Replacements in a seventy-two-residue minibinder against a nucleotidyltransferase

The target was a nucleotidyltransferase, possibly a single domain of the full protein. Every structure and every outcome below was computed rather than measured, and none has been confirmed by experiment.

Target sequence: MPEKSPVLYLEDILDSIEKIQKYLGDSSFDEFLENEMLIDAVIRNLEVIGEAAGHIAPEIRVKYPEIEWKKIVGLRNILIHDYSGIDLDIVWDVIKYRLNPLETNVRQVLKEEKSHEG
Starting binder, the first incumbent: MTMDELIEKLRELRKAGKREEAIAVVEENEEDQKEEIEEILEEEEPDEEETLKANRLLIYFWIFEDDEEEEQ

Structure prediction before any mutation:
Amino acid sequence: MPEKSPVLYLEDILDSIEKIQKYLGDSSFDEFLENEMLIDAVIRNLEVIGEAAGHIAPEIRVKYPEIEWKKIVGLRNILIHDYSGIDLDIVWDVIKYRLNPLETNVRQVLKEEKSHEG
Amino acid sequence: MTMDELIEKLRELRKAGKREEAIAVVEENEEDQKEEIEEILEEEEPDEEETLKANRLLIYFWIFEDDEEEEQ
Repeated sequence: MPEKSPVLYLEDILDSIEKIQKYLGDSSFDEFLENEMLIDAVIRNLEVIGEAAGHIAPEIRVKYPEIEWKKIVGLRNILIHDYSGIDLDIVWDVIKYRLNPLETNVRQVLKEEKSHEG
Repeated sequence: MTMDELIEKLRELRKAGKREEAIAVVEENEEDQKEEIEEILEEEEPDEEETLKANRLLIYFWIFEDDEEEEQ
């Protein structure tokens, strides 16, 4: 019963963050709201982030409290269950205020976990 | 203030672009709501609708946390 490495889940998180940043570029909130394909791509990648975070073992998560694990997993819960009524201003604000700090923290955690793979 | 009332208030402030007011509302209410949110999310038999409500409020608290790092 081998589980996926925490390194692989962390890489999935980073990859999805980078995709969101790339897709959004310099888009304004109004431009985001008008682009259904962009909305779908962003939401899918936020779901990937939450799913990957949910697979990381609790023993790893407690080592890195600077990552908001419960909030990341909780965001996925909202996106999956609130499908038809997704509040896009929540999605935008997470991206605007929380995605860059998350990326920084995940990069650091990934470096630390890779150093132990030896 | 109930979780529903707080969620609606924060939603209104967000749509009005009143971020500083939303941060203040979170600061006034976060401690009172924190234990209830944890209780719902850690329940052995969680109710789906209550879990969604708790997670929505948790995300609003995350979005509107005091951002001391933004001043750098």

The first mutant carried Leu58Tyr, on the binder's third helix, and Glu70Asp, in its C-terminal loop. What this pair did to binding, relative to the incumbent, was predicted to be a reduction. Leu58 had rested on target Lys70 and Lys71, whereas Tyr58 kept only Lys71. Position 70 had little contact before and none after, and binder Asn55 lost its hydrogen bond to target Asn77. The larger, more polar tyrosine probably suited the spot less well than leucine. The incumbent stayed.

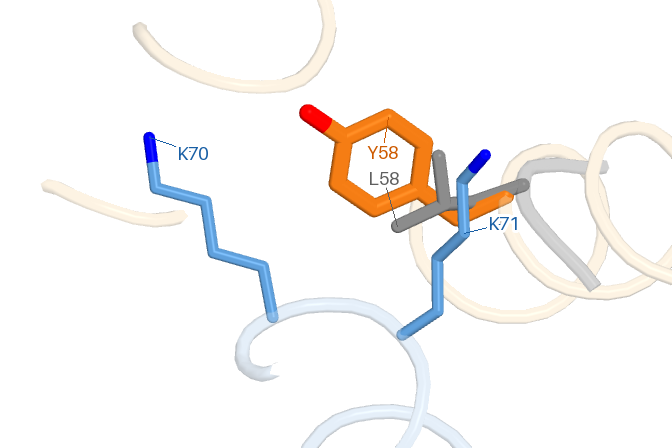
Leu58Tyr near target Lys70 and Lys71, with the old side chain gray, the new one orange and the target's residues blue. Each close-up shows one of several predicted models, with close polar atoms joined by dashes; the text goes by what most predictions agree on, which may be fewer bonds.

The second mutant combined Tyr60Gln, on the third helix, with Glu65Gln, in the loop that follows it. The predicted verdict for binding was impairment. Tyr60 had lain against target Ile90, which Gln60 hardly reached. Glu65 had paired with target Lys71 while sitting close to the like-charged Glu68; Gln65 gave up the salt bridge and hydrogen-bonded to Glu68. Losing aromatic contact with an aliphatic residue may have contributed, but the two effects were not separated. The incumbent stayed.

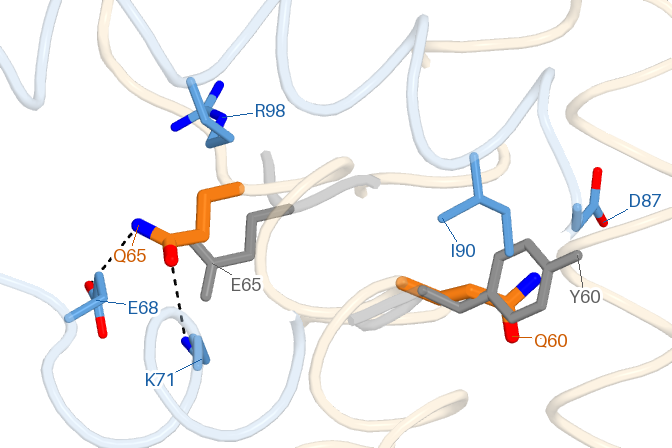
Tyr60Gln and Glu65Gln with target Glu68, Lys71, Asp87, Ile90 and Arg98.

The third mutant carried Arg14Gln, on the first helix, and Glu38Asp, on the second. With both in place, the binder was predicted to hold the target more tightly than the incumbent did. Arg14 had formed a salt bridge with target Asp93; Gln14 hydrogen-bonded to Asp93 and to the backbone of Asp89. Asp38 gained a salt bridge with target Lys70, where Glu38 had made no steady contact. That new charge pairing may have helped, though neither replacement was tested alone. This mutant became the incumbent.

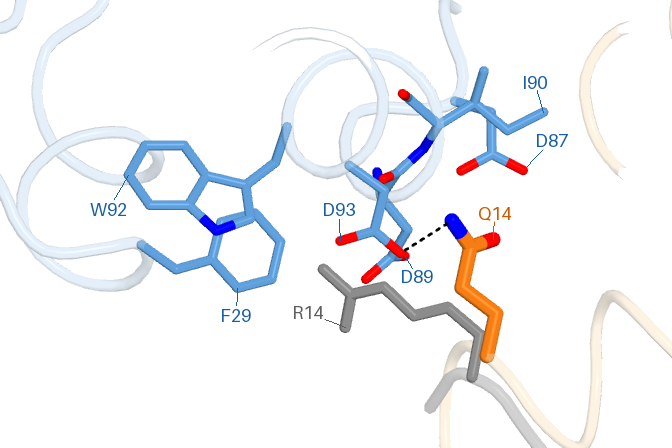
Arg14Gln with target Phe29, Asp87, Asp89, Ile90, Trp92 and Asp93.

Next came Glu48Arg, on the third helix, with Phe64Pro, in the following loop. This mutant was classed, by prediction, as strongly affinity-reducing. Glu48 had hydrogen-bonded to target His81; Arg48 bonded instead to that residue's backbone and lay against Tyr83. Phe64 had made only slight contact with Asp93, and Pro64 made none. Binder Leu52 also lost its contacts with target Asn77 and Ile78, a loss of apolar contact that may have mattered more than the new bonds. The incumbent stayed.

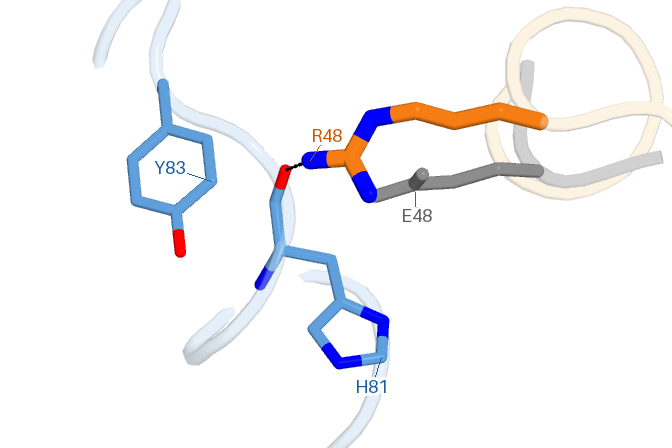
Glu48Arg beside target His81 and Tyr83.

Another mutant paired Lys15Met, on the first helix, with Leu58Gly, on the third. Its interface was predicted to be less stable than the incumbent's. Lys15 had formed salt bridges with target Asp87 and Asp89, while Met15 only grazed Asp89. Gly58 kept just a trace of leucine's contact with Lys71. Lost charge pairing and a lost side chain both offer plausible reasons, and the mutant could not apportion them. The incumbent stayed.

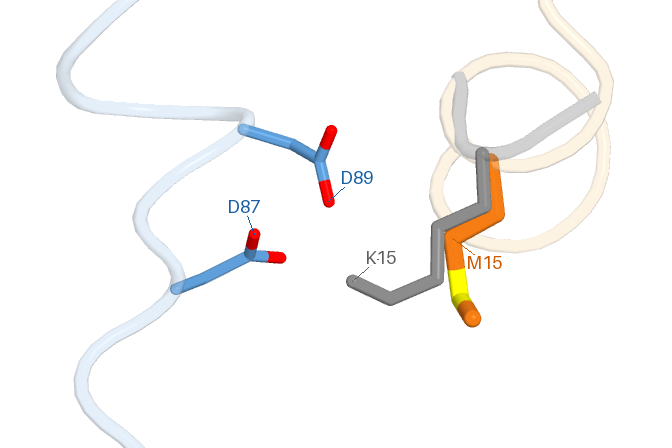
Lys15Met beside target Asp87 and Asp89.

Gln14Arg, restoring the starting residue on the first helix, was then combined with Asn55Glu, on the third. By prediction, the pair was a downgrade to binding. Arg14 regained salt bridges with target Asp89 and Asp93, and Glu55 kept asparagine's contacts with Gly74 and Asn77 while adding Ile78. Binder Lys15, however, lost its salt bridge with Asp89. Arg14 may have competed with this like-charged neighbor for the same acid. The incumbent stayed.

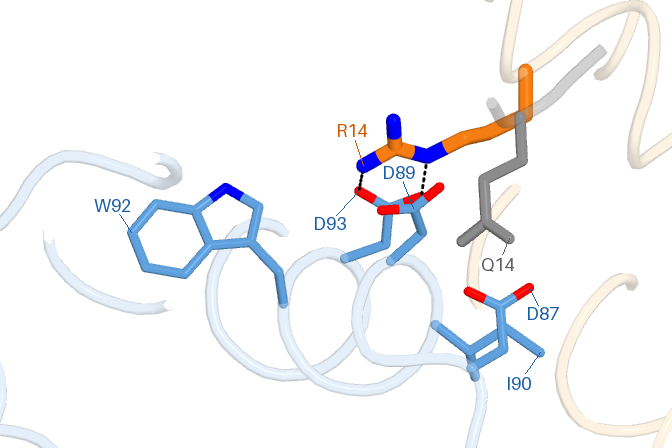
Gln14Arg with target Asp87, Asp89, Ile90, Trp92 and Asp93.

Two third-helix replacements followed, Glu48Ser and Asn55Gln. What they did to binding, relative to the incumbent, was predicted to be essentially nothing. Ser48 lost the hydrogen bond to target His81. Gln55 retained the one to Asn77, still touched Gly74 and added Ile78, although binder Leu52 let go of Ile78. The similar amide side chains of asparagine and glutamine may explain the tolerance at position 55. The incumbent stayed.

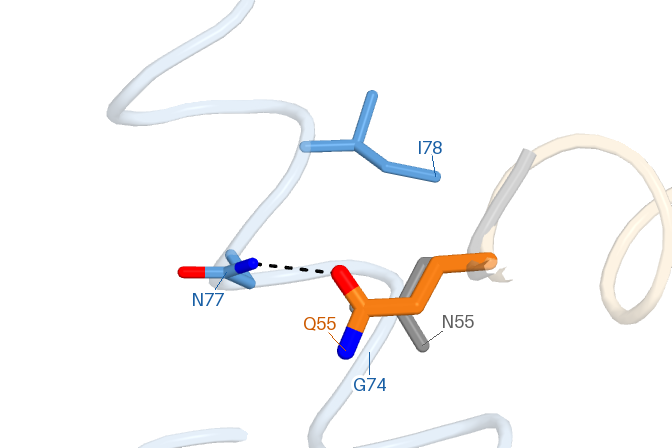
Asn55Gln with target Gly74, Asn77 and Ile78.

The next mutant carried Ile59Gln, on the third helix, and Glu65Gln, in the loop. The predicted verdict for binding was improvement. Ile59 had lain against target Lys71, Leu75 and Ile78; Gln59 hydrogen-bonded to the backbone of Lys71 and rested on Leu75 and Ile90. Gln65 replaced a like-charge approach to target Glu68 with a hydrogen bond. Both changes added polar pairing, a plausible but unseparated reason. This mutant became the incumbent.

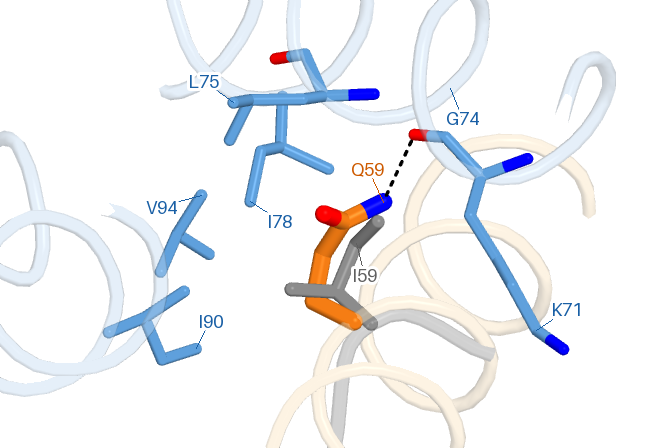
Ile59Gln with target Lys71, Gly74, Leu75, Ile78, Ile90 and Val94.

Gln59Val was then joined to Glu71Leu, near the end of the C-terminal loop. The binder was predicted to hold the target about as tightly as the incumbent did. Val59 gave up the hydrogen bond to Lys71 and the contact with Ile90, but stayed on Leu75 and gained Ile78. Binder Trp62 also reached Leu75, while Glu48 lost its bond to His81. Position 71 touched nothing in either form. New apolar contact may have offset the lost polar bonds. The incumbent stayed.

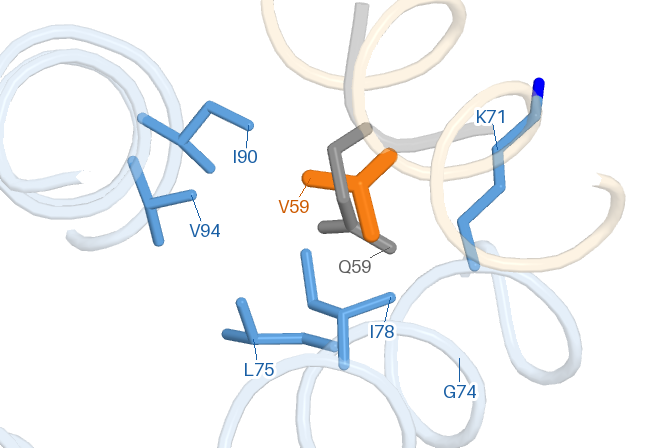
Gln59Val with target Lys71, Gly74, Leu75, Ile78, Ile90 and Val94.

Glu48Tyr and Leu58Thr, both on the third helix, made up the next mutant. It was classed, by prediction, as strongly affinity-reducing. Tyr48 hardly met target His81 and lost the hydrogen bond, and Thr58 kept Lys71 but not Lys70. Nearby, Leu52 lost Asn77 and His81, and Asn55 lost its bond to Asn77. Threonine's smaller side chain may have covered the lysines less fully. The incumbent stayed.

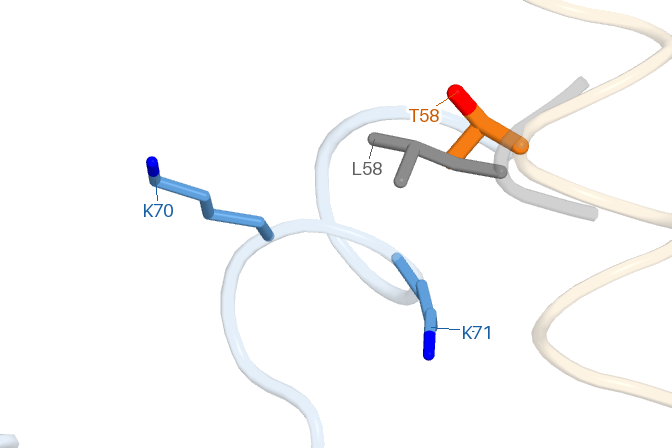
Leu58Thr beside target Lys70 and Lys71.

Glu30Arg, on the second helix, was paired with Gln59Leu, on the third. The interface was predicted to be much less stable than the incumbent's. Glu30 had only brushed target Lys71, and Arg30 made no steady contact. Leu59 lost the hydrogen bond to the backbone of Lys71, yet covered Leu75, Ile78 and Ile90. Placing a positive charge near a lysine may have hurt, but the contacts alone do not account for so large a drop. The incumbent stayed.

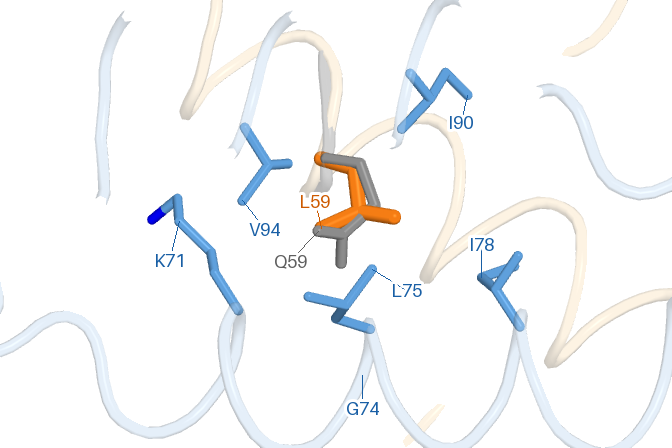
Gln59Leu with target Lys71, Gly74, Leu75, Ile78, Ile90 and Val94.

Arg19Leu, on the second helix, and Tyr60His, on the third, were tested together. By prediction, they were a severe downgrade to binding. Arg19 had lain against target Tyr97, despite the like charge of nearby Arg98, and Tyr60 had covered Ile90. Neither new side chain was placed reliably, so the contacts could not be compared or the loss explained. The incumbent stayed.

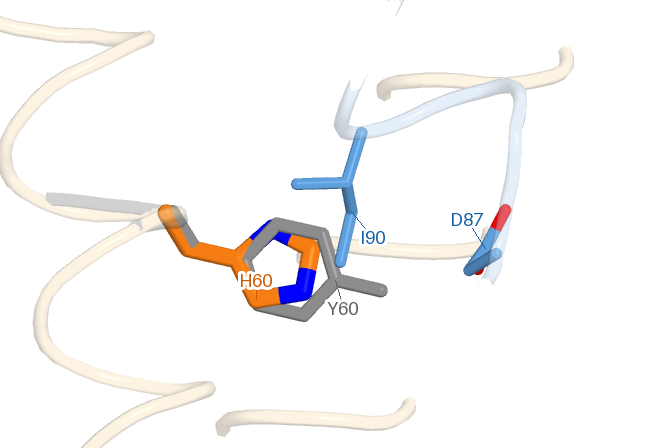
Tyr60His with target Asp87 and Ile90.

Arg19Ile then appeared with Leu52Tyr, on the third helix. What this pair did to binding, relative to the incumbent, was predicted to be a reduction. Ile19 lost steady contact with target Tyr97. Tyr52 stayed on Ile78 and His81 but left Asn77, and the hydrogen bonds from binder Glu48 to His81 and from Gln65 to Glu68 disappeared. The shorter isoleucine probably could not replace arginine's contact with Tyr97. The incumbent stayed.

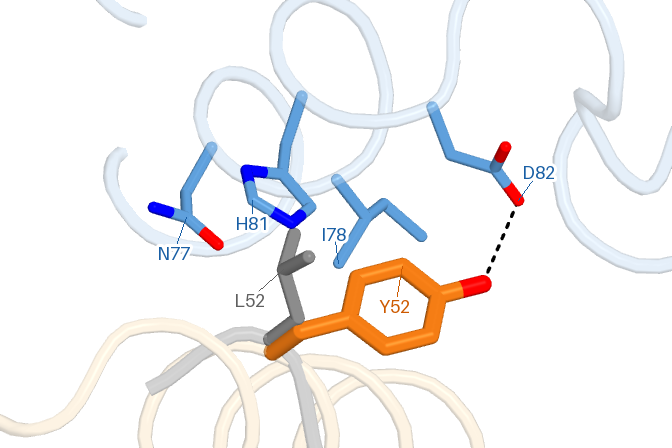
Leu52Tyr with target Asn77, Ile78, His81 and Asp82.

Gln14Arg and Gln59Leu were combined next. The predicted verdict for binding was severe impairment. Arg14 formed salt bridges with target Asp89 and Asp93, and Leu59 gained Ile78 while losing its bond to the backbone of Lys71. Binder Lys15 again lost its salt bridge with Asp89, and Glu48 lost its bond to His81. Added charge at position 14 and lost polar pairing at 59 may both have cost something. The incumbent stayed.

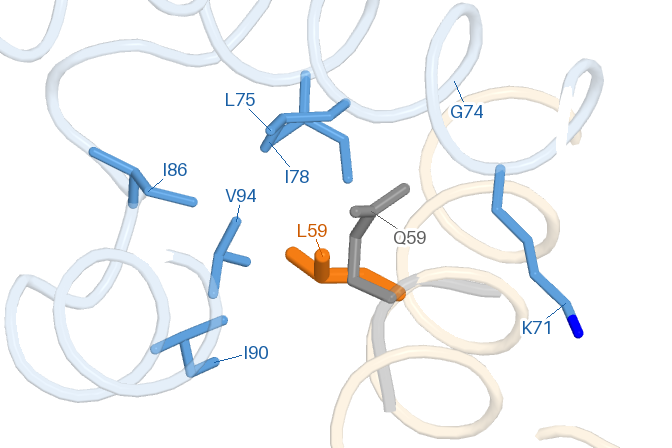
Gln59Leu with target Lys71, Gly74, Leu75, Ile78, Ile86, Ile90 and Val94.

Arg56Asp and Tyr60Arg, both on the third helix, followed. The binder was predicted to hold the target far more loosely than the incumbent did. Arg56 had formed a salt bridge with target Asp82, which Asp56 could not, since both are acidic. Arg60 gained a salt bridge with Asp87 and still touched Ile90. Binder Asn55 also lost Asn77. The reversed charge at position 56 is a likely contributor, though not an isolated one. The incumbent stayed.

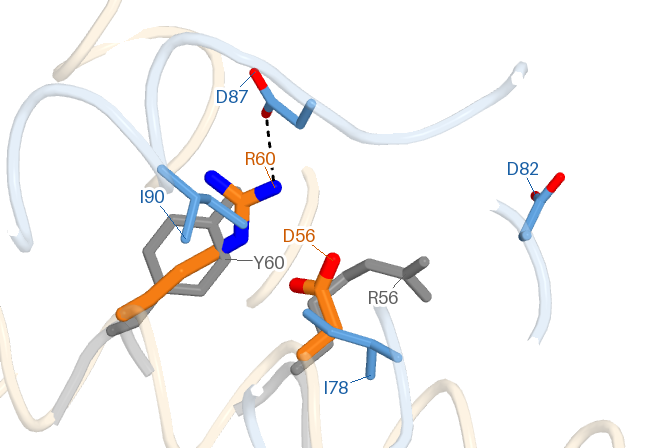
Arg56Asp and Tyr60Arg with target Ile78, Asp82, Asp87 and Ile90.

Leu52Arg was paired with Leu58Tyr. This mutant was classed, by prediction, as strongly affinity-reducing. Leu52 had sat firmly against target Asn77, Ile78 and His81; Arg52 only skimmed all three. Tyr58 this time retained both Lys70 and Lys71. Putting a charged side chain where leucine had met Ile78 probably did much of the harm. The incumbent stayed.

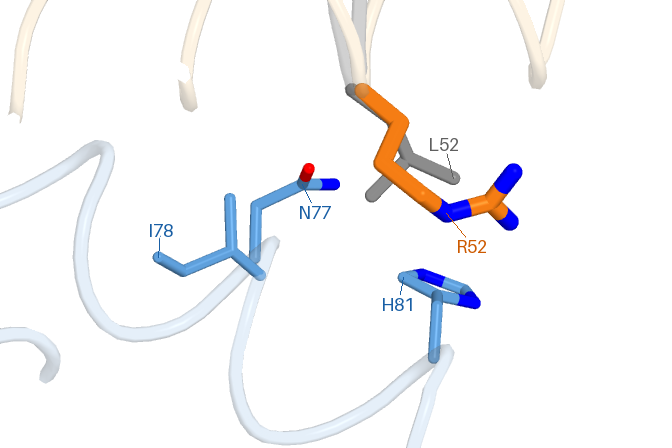
Leu52Arg with target Asn77, Ile78 and His81.

Arg19Asp and Leu58Gly came next. The interface was predicted to be much less stable than the incumbent's. Leucine's cover over target Lys70 and Lys71 and arginine's contact with Tyr97 were both at stake, but neither new residue had a dependable position in the model. The contacts therefore offered no explanation. The incumbent stayed.

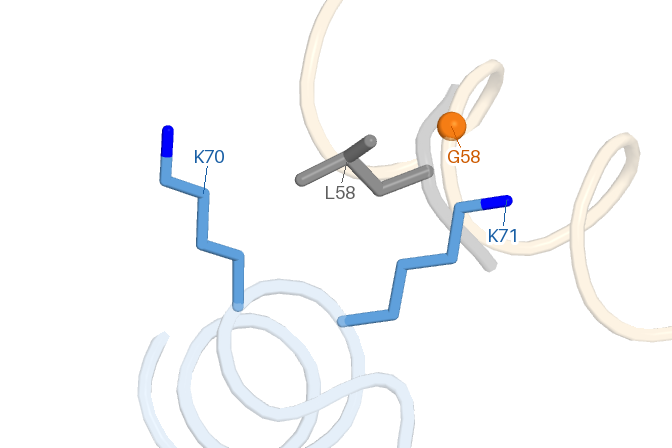
Leu58Gly beside target Lys70 and Lys71.

Arg19Gln and Asn55His were then introduced. By prediction, the pair was a severe downgrade to binding. Gln19 only brushed target Tyr97. His55 kept asparagine's hydrogen bond to Asn77 and its contact with Gly74, and added Ile78, while binder Leu52 lost Asn77. The weakened contact with Tyr97 may have contributed, but seems a small change for so large an effect. The incumbent stayed.

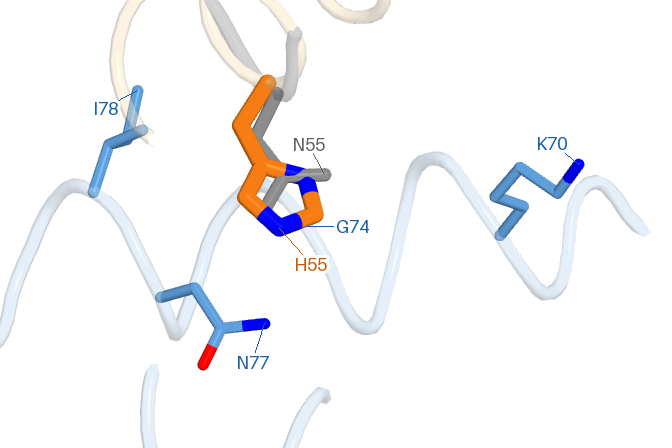
Asn55His with target Lys70, Gly74, Asn77 and Ile78.

Asp66Ile and Asp67Thr, neighbors in the C-terminal loop, formed another mutant. What they did to binding, relative to the incumbent, was predicted to be an improvement. Asp66 had made no steady contact, and Ile66 only brushed target Arg98. Asp67 had formed a salt bridge with Arg98; Thr67 merely skimmed Tyr97 and Arg98. The contacts do not explain why losing a salt bridge should have helped. This mutant became the incumbent.

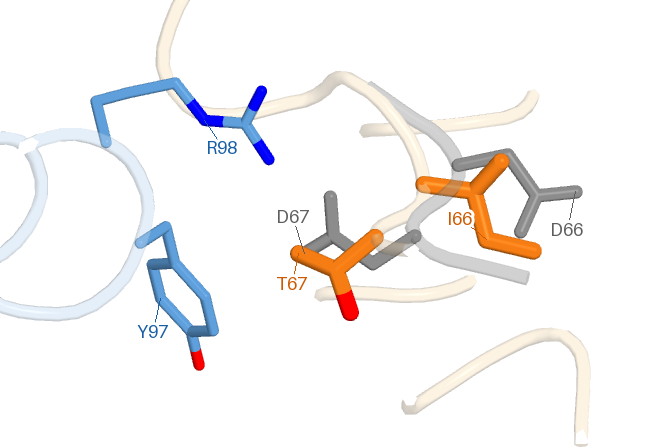
Asp66Ile and Asp67Thr beside target Tyr97 and Arg98.

That mutant was the best design overall, predicted to bind far better than the starting binder. It carried Arg14Gln, Glu38Asp, Ile59Gln, Glu65Gln, Asp66Ile and Asp67Thr.

Final binder: MTMDELIEKLRELQKAGKREEAIAVVEENEEDQKEEIDEILEEEEPDEEETLKANRLLQYFWIFQITEEEEQ

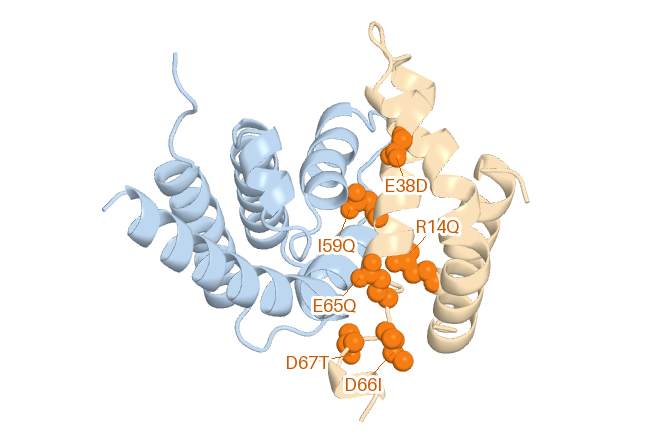
The whole final complex, with the target pale blue, the binder pale orange and the side chains that differ from the start shown as orange spheres.

Taken together, the predictions favored a third helix that covers the target's apolar patch and also pairs with its polar groups. Leucine was favored at position 58, over Lys70 and Lys71: tyrosine, glycine and threonine all appeared in weaker mutants. Leucine at 52, against Asn77, Ile78 and His81, likewise outdid tyrosine and arginine, and tyrosine at 60, against Ile90, outdid glutamine, histidine and arginine. These losses always came with a second replacement, so each preference is consistent rather than proven.

Polar residues also had their place. Glutamine at 59 was favored; valine was tolerated, but leucine appeared in two much weaker mutants. At 55, asparagine or glutamine served, while glutamate and histidine fared worse in combination. Position 48 tolerated serine but not, in the pairs tried, arginine or tyrosine. Glutamine at 65 occurred in both a weaker and a stronger mutant, so its value depended on its partner or the background.

For charge, the predictions favored arginine at 19, beside Tyr97, over leucine, isoleucine, aspartate and glutamine. They also favored keeping basic residues at 15 and 56, opposite target acids, and aspartate at 38, opposite Lys70, each on the evidence of a single pair. More charge was not always better: glutamine at 14 was preferred to arginine, and isoleucine and threonine at 66 and 67 to two aspartates. What to avoid, then, is a charged or shortened side chain on the apolar patch, an acid facing Asp82, and the assumption that every added salt bridge will strengthen the predicted interface.